# Antibody mutations at the surface of an ATP-cone domain

The target is an ATP-cone domain-containing protein from Clostridiaceae, and the sequence used here may be just one of its domains.

Target sequence: MKIIKKDGRIQDLEVEKIKNSIWGASKDSNTIINESDLKILTNRVIKIVTEIRGRDGITSSYEVQAIIIESLYKDGFKRIANAYLRY

The binder is an antibody Fv, with VH and VL each numbered sequentially.

Starting Fv: VH: EVQLLESGGGLVQPGGSLRLSCAASGFTGYLFEMAWVRQAPGKGLEWVSRIFPIAGTTHYADSVKGRFTISRDNSKNTLYLQMNSLRAEDTAVYYCAGTQLKLSPESSKLEITGSDHWGQGTLVTVSS VL: DIQMTQSPSSLSASVGDRVTITCRASQSEIYFFAWYQQKPGKAPKLLIYKASILHTGVPSRFSGSGSGTEFSLTISGLQPDDFATYYCQQHDFEPSTFGQGTKVEIK

The two are predicted to dock like this:
């Protein structure tokens, strides 16, 4: 799976960057997310991106962030989701 | 340009069912949220239901929960509202509304602007 | 649910007037707050989002302010096109809720 970055460069999609992004948003919102929920959420994001683009497809940083926000809302982490939108 | 077109309104008896459609076209960005908002004659706006199109997560106002179902057909880019057990108080113009997720030029972060795209509405009348 | 209470319910004003409409939320921590304009027989039109940011194409005579539980919409130099009903909305918490509306009428 490849990802188009905001600057137009193409890189491999790194699961750890998704996890770290969610962890950072958790800190920014003062909302505790445990490691188990973080892993489940990260894996769901990867699953959804793969379903949309295929295993060998190309996604974008904006698409991945939108899927993270939707997945956080689904799991009841609305304050964490809002941290992506409130900067 | 995003265009939303509702259809399926009409006259129905209490206890009846009706299915509204909202055809969406012209998306140039990521469609973040689609919603139904209704307005009874001479009254204000009432949010009814919304869906996050990709995750499929749905939410409902208490007044319609258990009676109405929002759904989306990804292949046709069409939003639906299945309305069952209709009551006289469900009489309203039903609007389809949508929000694109955009990059903010000021902050270079993703932004939601509220419901920035609306259809023209479709009238549902529930009367004996 | 978050109740959104607009004040006044209606007002009469003349072209050129400055008018202010307020909206109070029953809870704080509302960040996603919008104002809409609606004319009879038409769909609502977004005016202001995030309490104070003008939506694209909206005239600069419209402004929004507020945070927490109290928000306002101001029209400076009212024009004939501005006689309409105005709604506030929070879309931070489910269910999203609208105020009851404020009708601005010609005096």
């Amino acid at each position: 799976m490849k990802i188009i970055k905001k600057d137009g460069r193409i890189q491999d999609l790194e699961v750890e960057k998704i996890k770290n992004s969610i962890w950072g948003a958790s800190k920014d919102s003062n909302t505790i997310i445990n490691e188990s929920d973080l892993k489940i959420l990260t894996n769901r994001v990867i699953k959804i991106v793969t379903e949309i683009r295929g295993r060998d497809g190309i996604t974008s940083s904006y698409e991945v962030q939108a899927i993270i926000i939707e997945s956080l809302y689904k799991d009841g982490f609305k304050r964490i989701a809002n941290a992506y939108l409130r900067y | 340009e995003v265009q939303l077109l509702e259809s399926g309104g009409g006259l129905v008896q209490p206890g009846g069912s009706l299915r509204l459609s909202c055809a969406a076209s012209g998306f140039t960005g990521y469609l973040f949220e689609m919603a139904w908002v209704r307005q009874a004659p001479g009254k204000g706006l009432e949010w009814v239901s919304r869906i996050f199109p990709i995750a499929g997560t749905t939410h409902y106002a208490d007044s319609v929960k258990g009676r109405f179902t929002i759904s989306r057909d990804n292949s046709k880019n069409t939003l639906y509202l299945q309305m069952n057990s209709l009551r006289a108080e469900d009489t309203a113009v039903y609007y389809c509304a949508g929000t694109q997720l955009k990059l903010s030029p000021e902050s270079s972060k993703l932004e939601i602007t509220g419901s920035d795209h609306w259809g023209q509405g479709t009238l549902v009348t529930v009367s004996s | 649910d978050i109740q959104m209470t607009q004040s006044p319910s209606s007002l009469s004003a003349s072209v050129g007037d400055r008018v202010t409409i307020t909206c109070r939320a029953s809870q704080s921590e509302i960040y996603f707050f919008a104002w809409y304009q609606q004319k009879p027989g038409k769909a609502p039109k977004l005016l202001i989002y995030k309490a104070s940011i003008l939506h694209t194409g909206v005239p600069s005579r419209f402004s929004g302010s507020g945070s927490g539980t109290e928000f306002s919409l101001t029209i400076s130099g009212l024009q004939p096109d501005d006689f309409a009903t105005y709604y506030c909305q929070q879309h931070d918490f489910e269910p999203s809720t609208f105020g009851q509306g404020t009708k601005v009428e010609i005096k």

The target site is mostly helical. It includes I48, I52, the stretch from Y62 to K74 and the residues around L85, bordered by S60 in a strand and K6, R86 and Y87 in loops.

All structures are computed, and every binding outcome comes from scoring their interfaces, not from measurement. Each mutant is compared with the parent sequence, meaning the best design up to that point.

## VH I to Y at position 54

Position 54 lies in CDR-H2. The starting Fv cannot be placed reliably on the target, so the isoleucine has no assignable contacts. Tyrosine is predicted to boost binding greatly, and this mutant becomes the parent sequence.

Y54 rests against target I52, E63, A66, I67 and E70, and its backbone hydrogen-bonds to E70. The broad ring probably anchors the loop on this largely nonpolar patch.

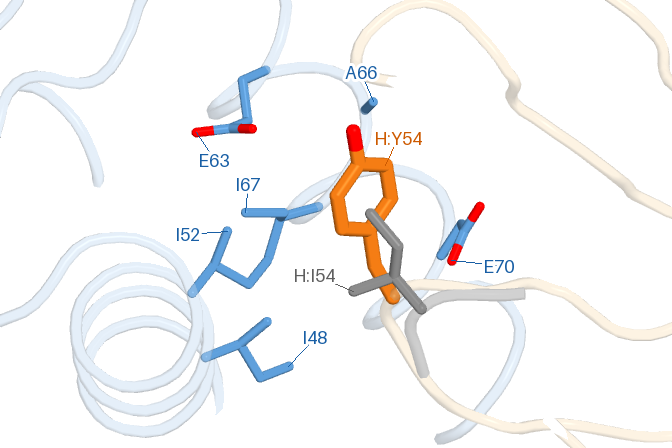
VH I to Y at position 54 near target I52, A66, I67 and E70, with the old side chain gray, the new one orange and target residues blue. Each close-up shows one of several predicted models, with close polar atoms joined by dashes; the text counts only contacts that most of the models share.

## VH P to A at position 53

The neighboring proline only grazes target E70. With alanine, predicted binding is much stronger, and the mutation is kept.

The A53 backbone hydrogen-bonds to E70, although VH A55 loses its hydrogen bond and packing with target K74. Proline has no amide hydrogen, so replacing it plausibly supplies a donor for the glutamate.

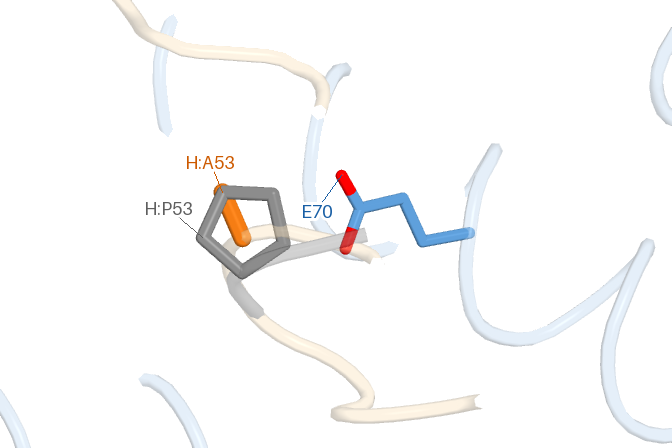
VH P to A at position 53 beside target E70.

## VH A to R at position 55

A55, also in CDR-H2, touches target E70 and bonds to it through the backbone. The arginine mutant is a far poorer predicted binder and is discarded.

No dependable pose remains. A long cationic side chain may be crowded here, or repelled by target R44 and K74.

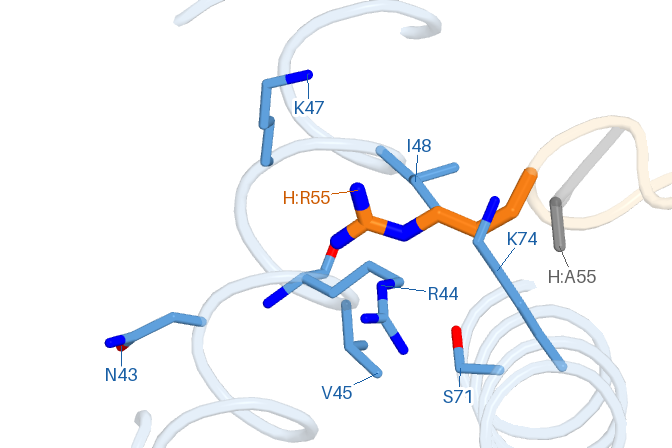
VH A to R at position 55, laid onto the earlier pose, near target R44, I48, S71 and K74.

## VH F to I at position 52

In CDR-H2, F52 lies against target E70 and Y73. Isoleucine is predicted to diminish binding sharply, so F52 stays.

The model no longer settles on a binding mode. Isoleucine is hydrophobic too, but its branched shape is probably a poor substitute for a flat ring beside Y73.

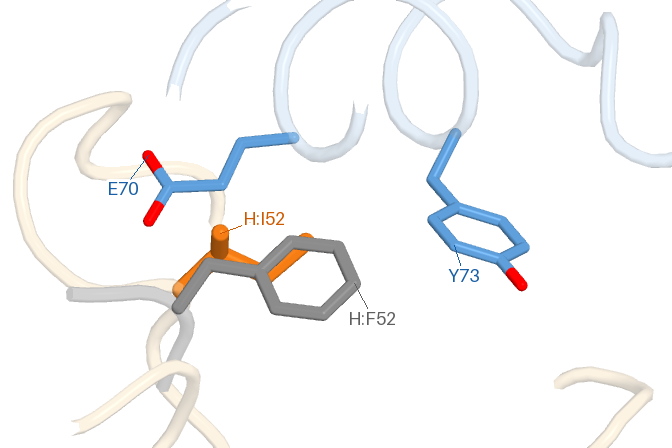
VH F to I at position 52 with target E70 and Y73.

## VH F to I at position 32

F32 of CDR-H1 contacts target I69, E70 and Y73. Predicted binding is greatly reduced by isoleucine, and the parent sequence stands.

Again the pose becomes uncertain, suggesting that this helix face needs aromatic coverage from both CDR-H1 and CDR-H2.

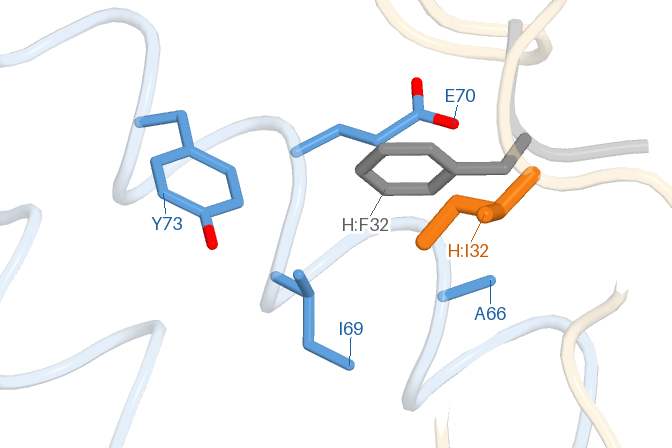
VH F to I at position 32 facing target I69, E70 and Y73.

## VH L to F at position 101

L101 in CDR-H3 touches target A66. Phenylalanine gives a better predicted binder, which becomes the parent sequence.

F101 reaches both A66 and I69, while VH F32 gives up I69. Among other shifts, VH Y54 trades target E63 for I48, VH A55 regains K74, and VH S104 hydrogen-bonds to R86. The larger ring likely fills the nonpolar space above A66 more completely.

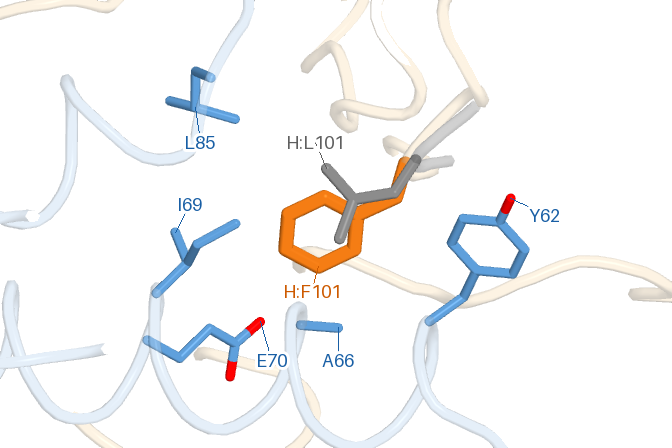
VH L to F at position 101 near target A66 and I69.

## VH I to V at position 112

Further along CDR-H3, I112 leans on target L85. Predicted binding is essentially unchanged with valine, and the parent sequence keeps isoleucine.

V112 still meets L85, so the extra carbon appears dispensable. VH loses hydrogen bonds to target A83 and R86, while VL Y31 gains one to the L85 backbone, which may compensate.

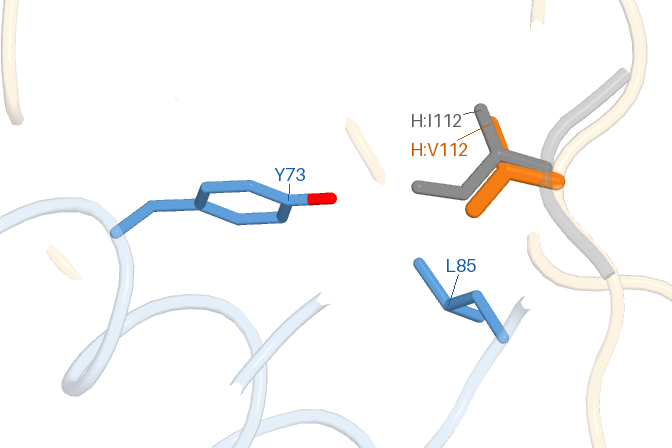
VH I to V at position 112 with target Y73 and L85.

## VH Y to R at position 30

Y30 in CDR-H1 hydrogen-bonds to target S60 and nestles against Y62 and E63. Arginine makes predicted binding much weaker and is not retained.

R30 holds only the Y62 contact and forms no salt bridge with E63. VL D92 gains one with target R86, but CDR-H3 loses hydrogen bonds to that residue. The tyrosine's ring and hydroxyl seem to suit this edge better than a flexible positive charge.

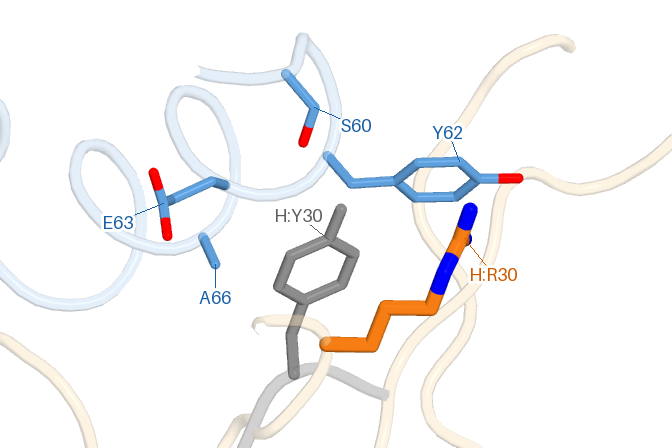
VH Y to R at position 30 near target S60, Y62 and E63.

## VH L to F at position 110

L110 of CDR-H3 fits against target Y62, Q65, A66 and I69, and forms a backbone-to-backbone hydrogen bond with R86. The phenylalanine mutant is a poorer predicted binder, so leucine remains.

F110 keeps Y62 and Q65 but loses A66, I69 and the hydrogen bond. The rigid ring probably cannot sit as deeply, and its effect extends to CDR-H2, which loses contact with target I48 and K74.

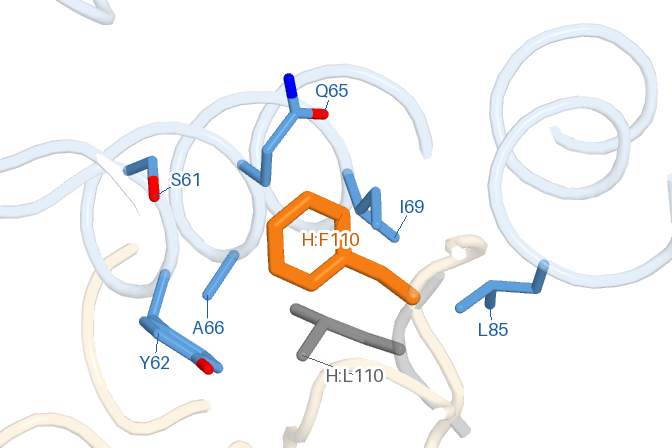
VH L to F at position 110 among target Y62, Q65, A66 and I69.

## VH A to V at position 55 and K to R at position 109

A55 now touches target E70 and K74. K109, in CDR-H3, hydrogen-bonds to the target A83 backbone and lies along R86. Predicted binding is improved by the pair, and both mutations enter the parent sequence.

V55 preserves the alanine's contacts, including its backbone bond to E70, and adds target S71. R109 keeps the A83 bond but moves from R86 to Y87, while VH S104 and L110 lose their hydrogen bonds to R86. Valine may fill a small hollow, though this mutant alone cannot apportion the gain.

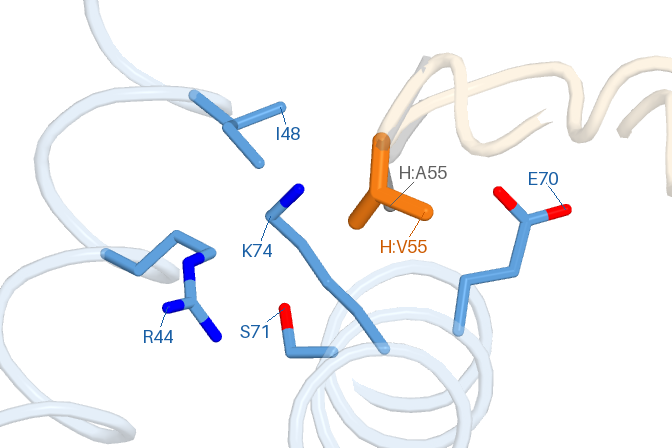
VH A to V at position 55 near target E70, S71 and K74.

## VH F to Q at position 52

F52 still spans target E70 and Y73. Glutamine is predicted to diminish binding, and the parent sequence is retained.

Q52 touches E70 but not Y73. A pose survives, unlike with isoleucine, yet neither substitute matches phenylalanine, which points to the value of ring contact with Y73.

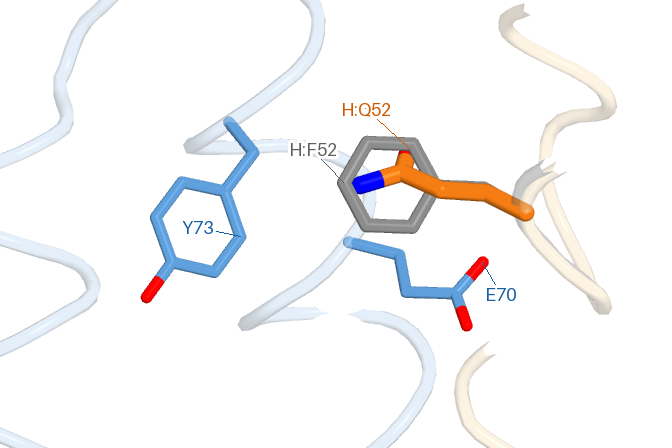
VH F to Q at position 52 beside target E70 and Y73.

## VH Y to M at position 54 and F to L at position 101

Y54 covers target I48, I52, A66, I67 and E70, while F101 covers A66 and I69. The double mutant is a much poorer predicted binder and is set aside.

M54 keeps its backbone bond to E70 but loses target I48 and I52, and L101 loses I69. Reduced nonpolar coverage is the likely cause. The earlier comparison at position 101 suggests that leucine contributes, but methionine's share is unresolved.

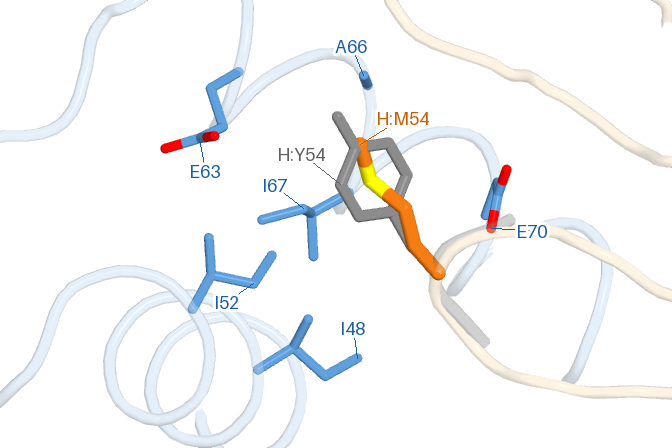
VH Y to M at position 54 near target I48, I52, A66 and I67.

## VH V to R at position 55

V55 sits against target E70, S71 and K74. Predicted binding falls steeply with arginine, so valine stays.

As when arginine replaces alanine, no reliable pose emerges. The repetition supports the idea that this spot cannot accommodate its length, its charge or both.

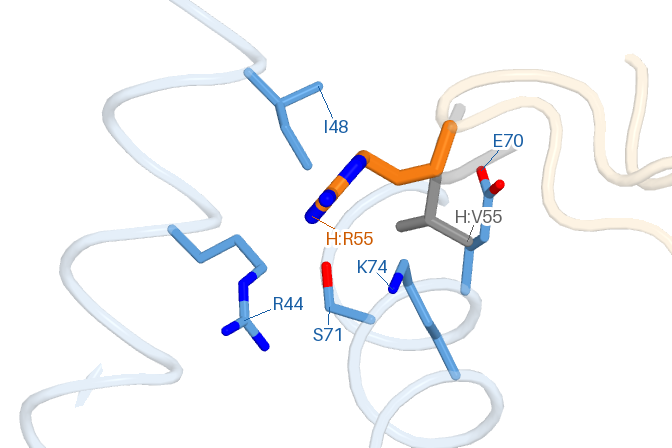
VH V to R at position 55 among target R44, E70, S71 and K74.

## VH R to K at position 109

R109 bonds to the target A83 backbone and rests on Y87. Restoring lysine leaves predicted binding about the same, and the parent sequence keeps arginine.

K109 makes the same hydrogen bond and contacts target L85 and R86, while VL Y31 picks up Y87. Since either basic residue serves, V55 probably accounts for the gain from the earlier pair of mutations at positions 55 and 109.

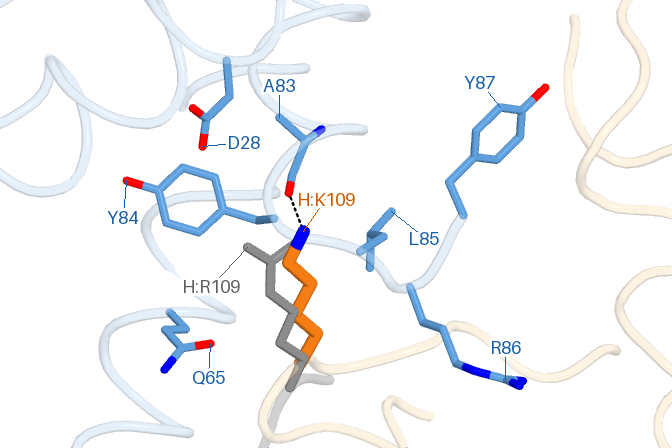
VH R to K at position 109 near target A83, L85, R86 and Y87.

## VH V to G at position 55

Here the valine that meets target E70, S71 and K74 gives way to glycine. Predicted binding is far weaker, and the mutation is dropped.

G55 merely brushes target I48 and K74, and the backbone bond to E70 disappears. Removing the side chain likely sacrifices packing and loosens the loop. Taken with alanine, valine and arginine, this suggests a preference for a compact nonpolar group.

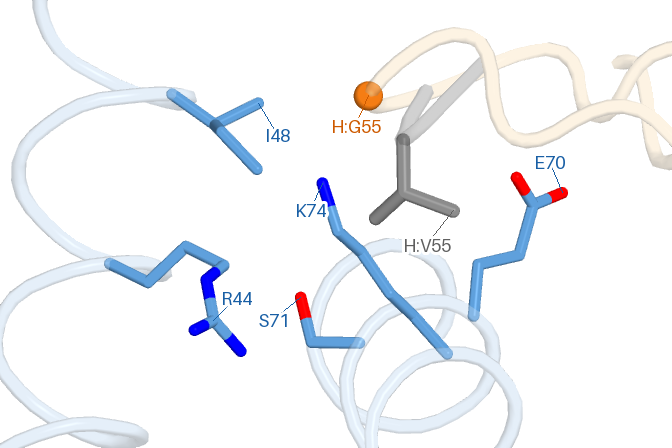
VH V to G at position 55 near target I48, E70, S71 and K74.

## VH F to L at position 52 and F to S at position 101

F52 contacts target E70 and Y73, and F101 contacts A66 and I69. Together, the mutations are predicted to diminish binding severely, and neither is adopted.

L52 still reaches both partners, whereas S101 makes no lasting contact. VH Y54 also loses target I48, and VH V55 loses S71. Vacated space at position 101 is a plausible cause, but a cost from leucine cannot be excluded.

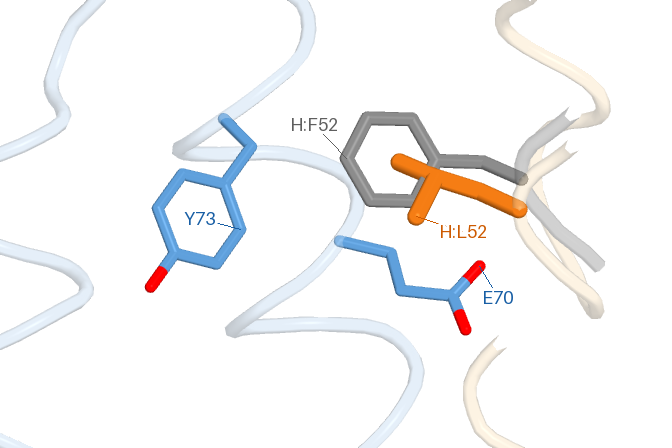
VH F to L at position 52 with target E70 and Y73.

## The resulting Fv and what the target prefers

The best design carries VH A53, Y54, V55, F101 and R109, with VL unaltered. It is a far better predicted binder than the starting Fv, and its interface is modelled with confidence.

Final Fv: VH: EVQLLESGGGLVQPGGSLRLSCAASGFTGYLFEMAWVRQAPGKGLEWVSRIFAYVGTTHYADSVKGRFTISRDNSKNTLYLQMNSLRAEDTAVYYCAGTQFKLSPESSRLEITGSDHWGQGTLVTVSS VL: DIQMTQSPSSLSASVGDRVTITCRASQSEIYFFAWYQQKPGKAPKLLIYKASILHTGVPSRFSGSGSGTEFSLTISGLQPDDFATYYCQQHDFEPSTFGQGTKVEIK

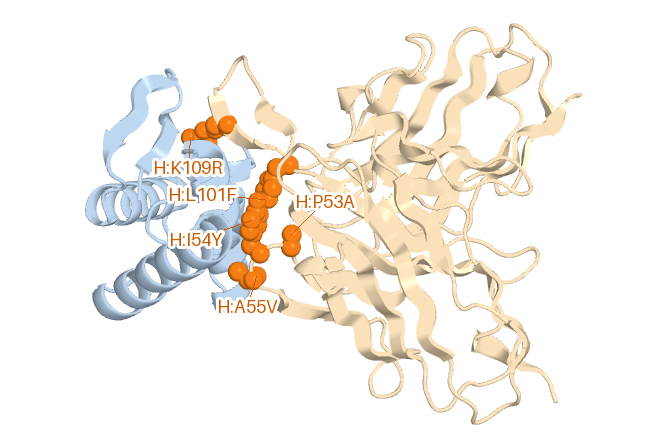
The whole final complex, with the target pale blue, the binder pale orange and side chains that differ from the start as orange spheres.

The predictions favor aromatic coverage of the target helix running from Y62 to K74. In VH, that means Y30 against target S60, Y62 and E63, F32 and F52 against E70 and Y73, Y54 against I48, I52 and I67, and F101 over A66 and I69. Target E70 is best met by backbone hydrogen bonds from VH positions 53 to 55, with alanine at 53 and a compact valine at 55.

The target's C-terminal segment appears more forgiving. VH position 109 accepts lysine or arginine, and position 112 isoleucine or valine. VL Y31, F32 and D92 complete the modelled interface around target K78, L85 and R86, although they are untested by mutation.

In VH, the predictions argue against proline at 53, arginine at 30 or 55, glycine at 55, and the tested nonaromatic replacements for the interface rings. Greater bulk does not help everywhere, since position 110 favors leucine over phenylalanine.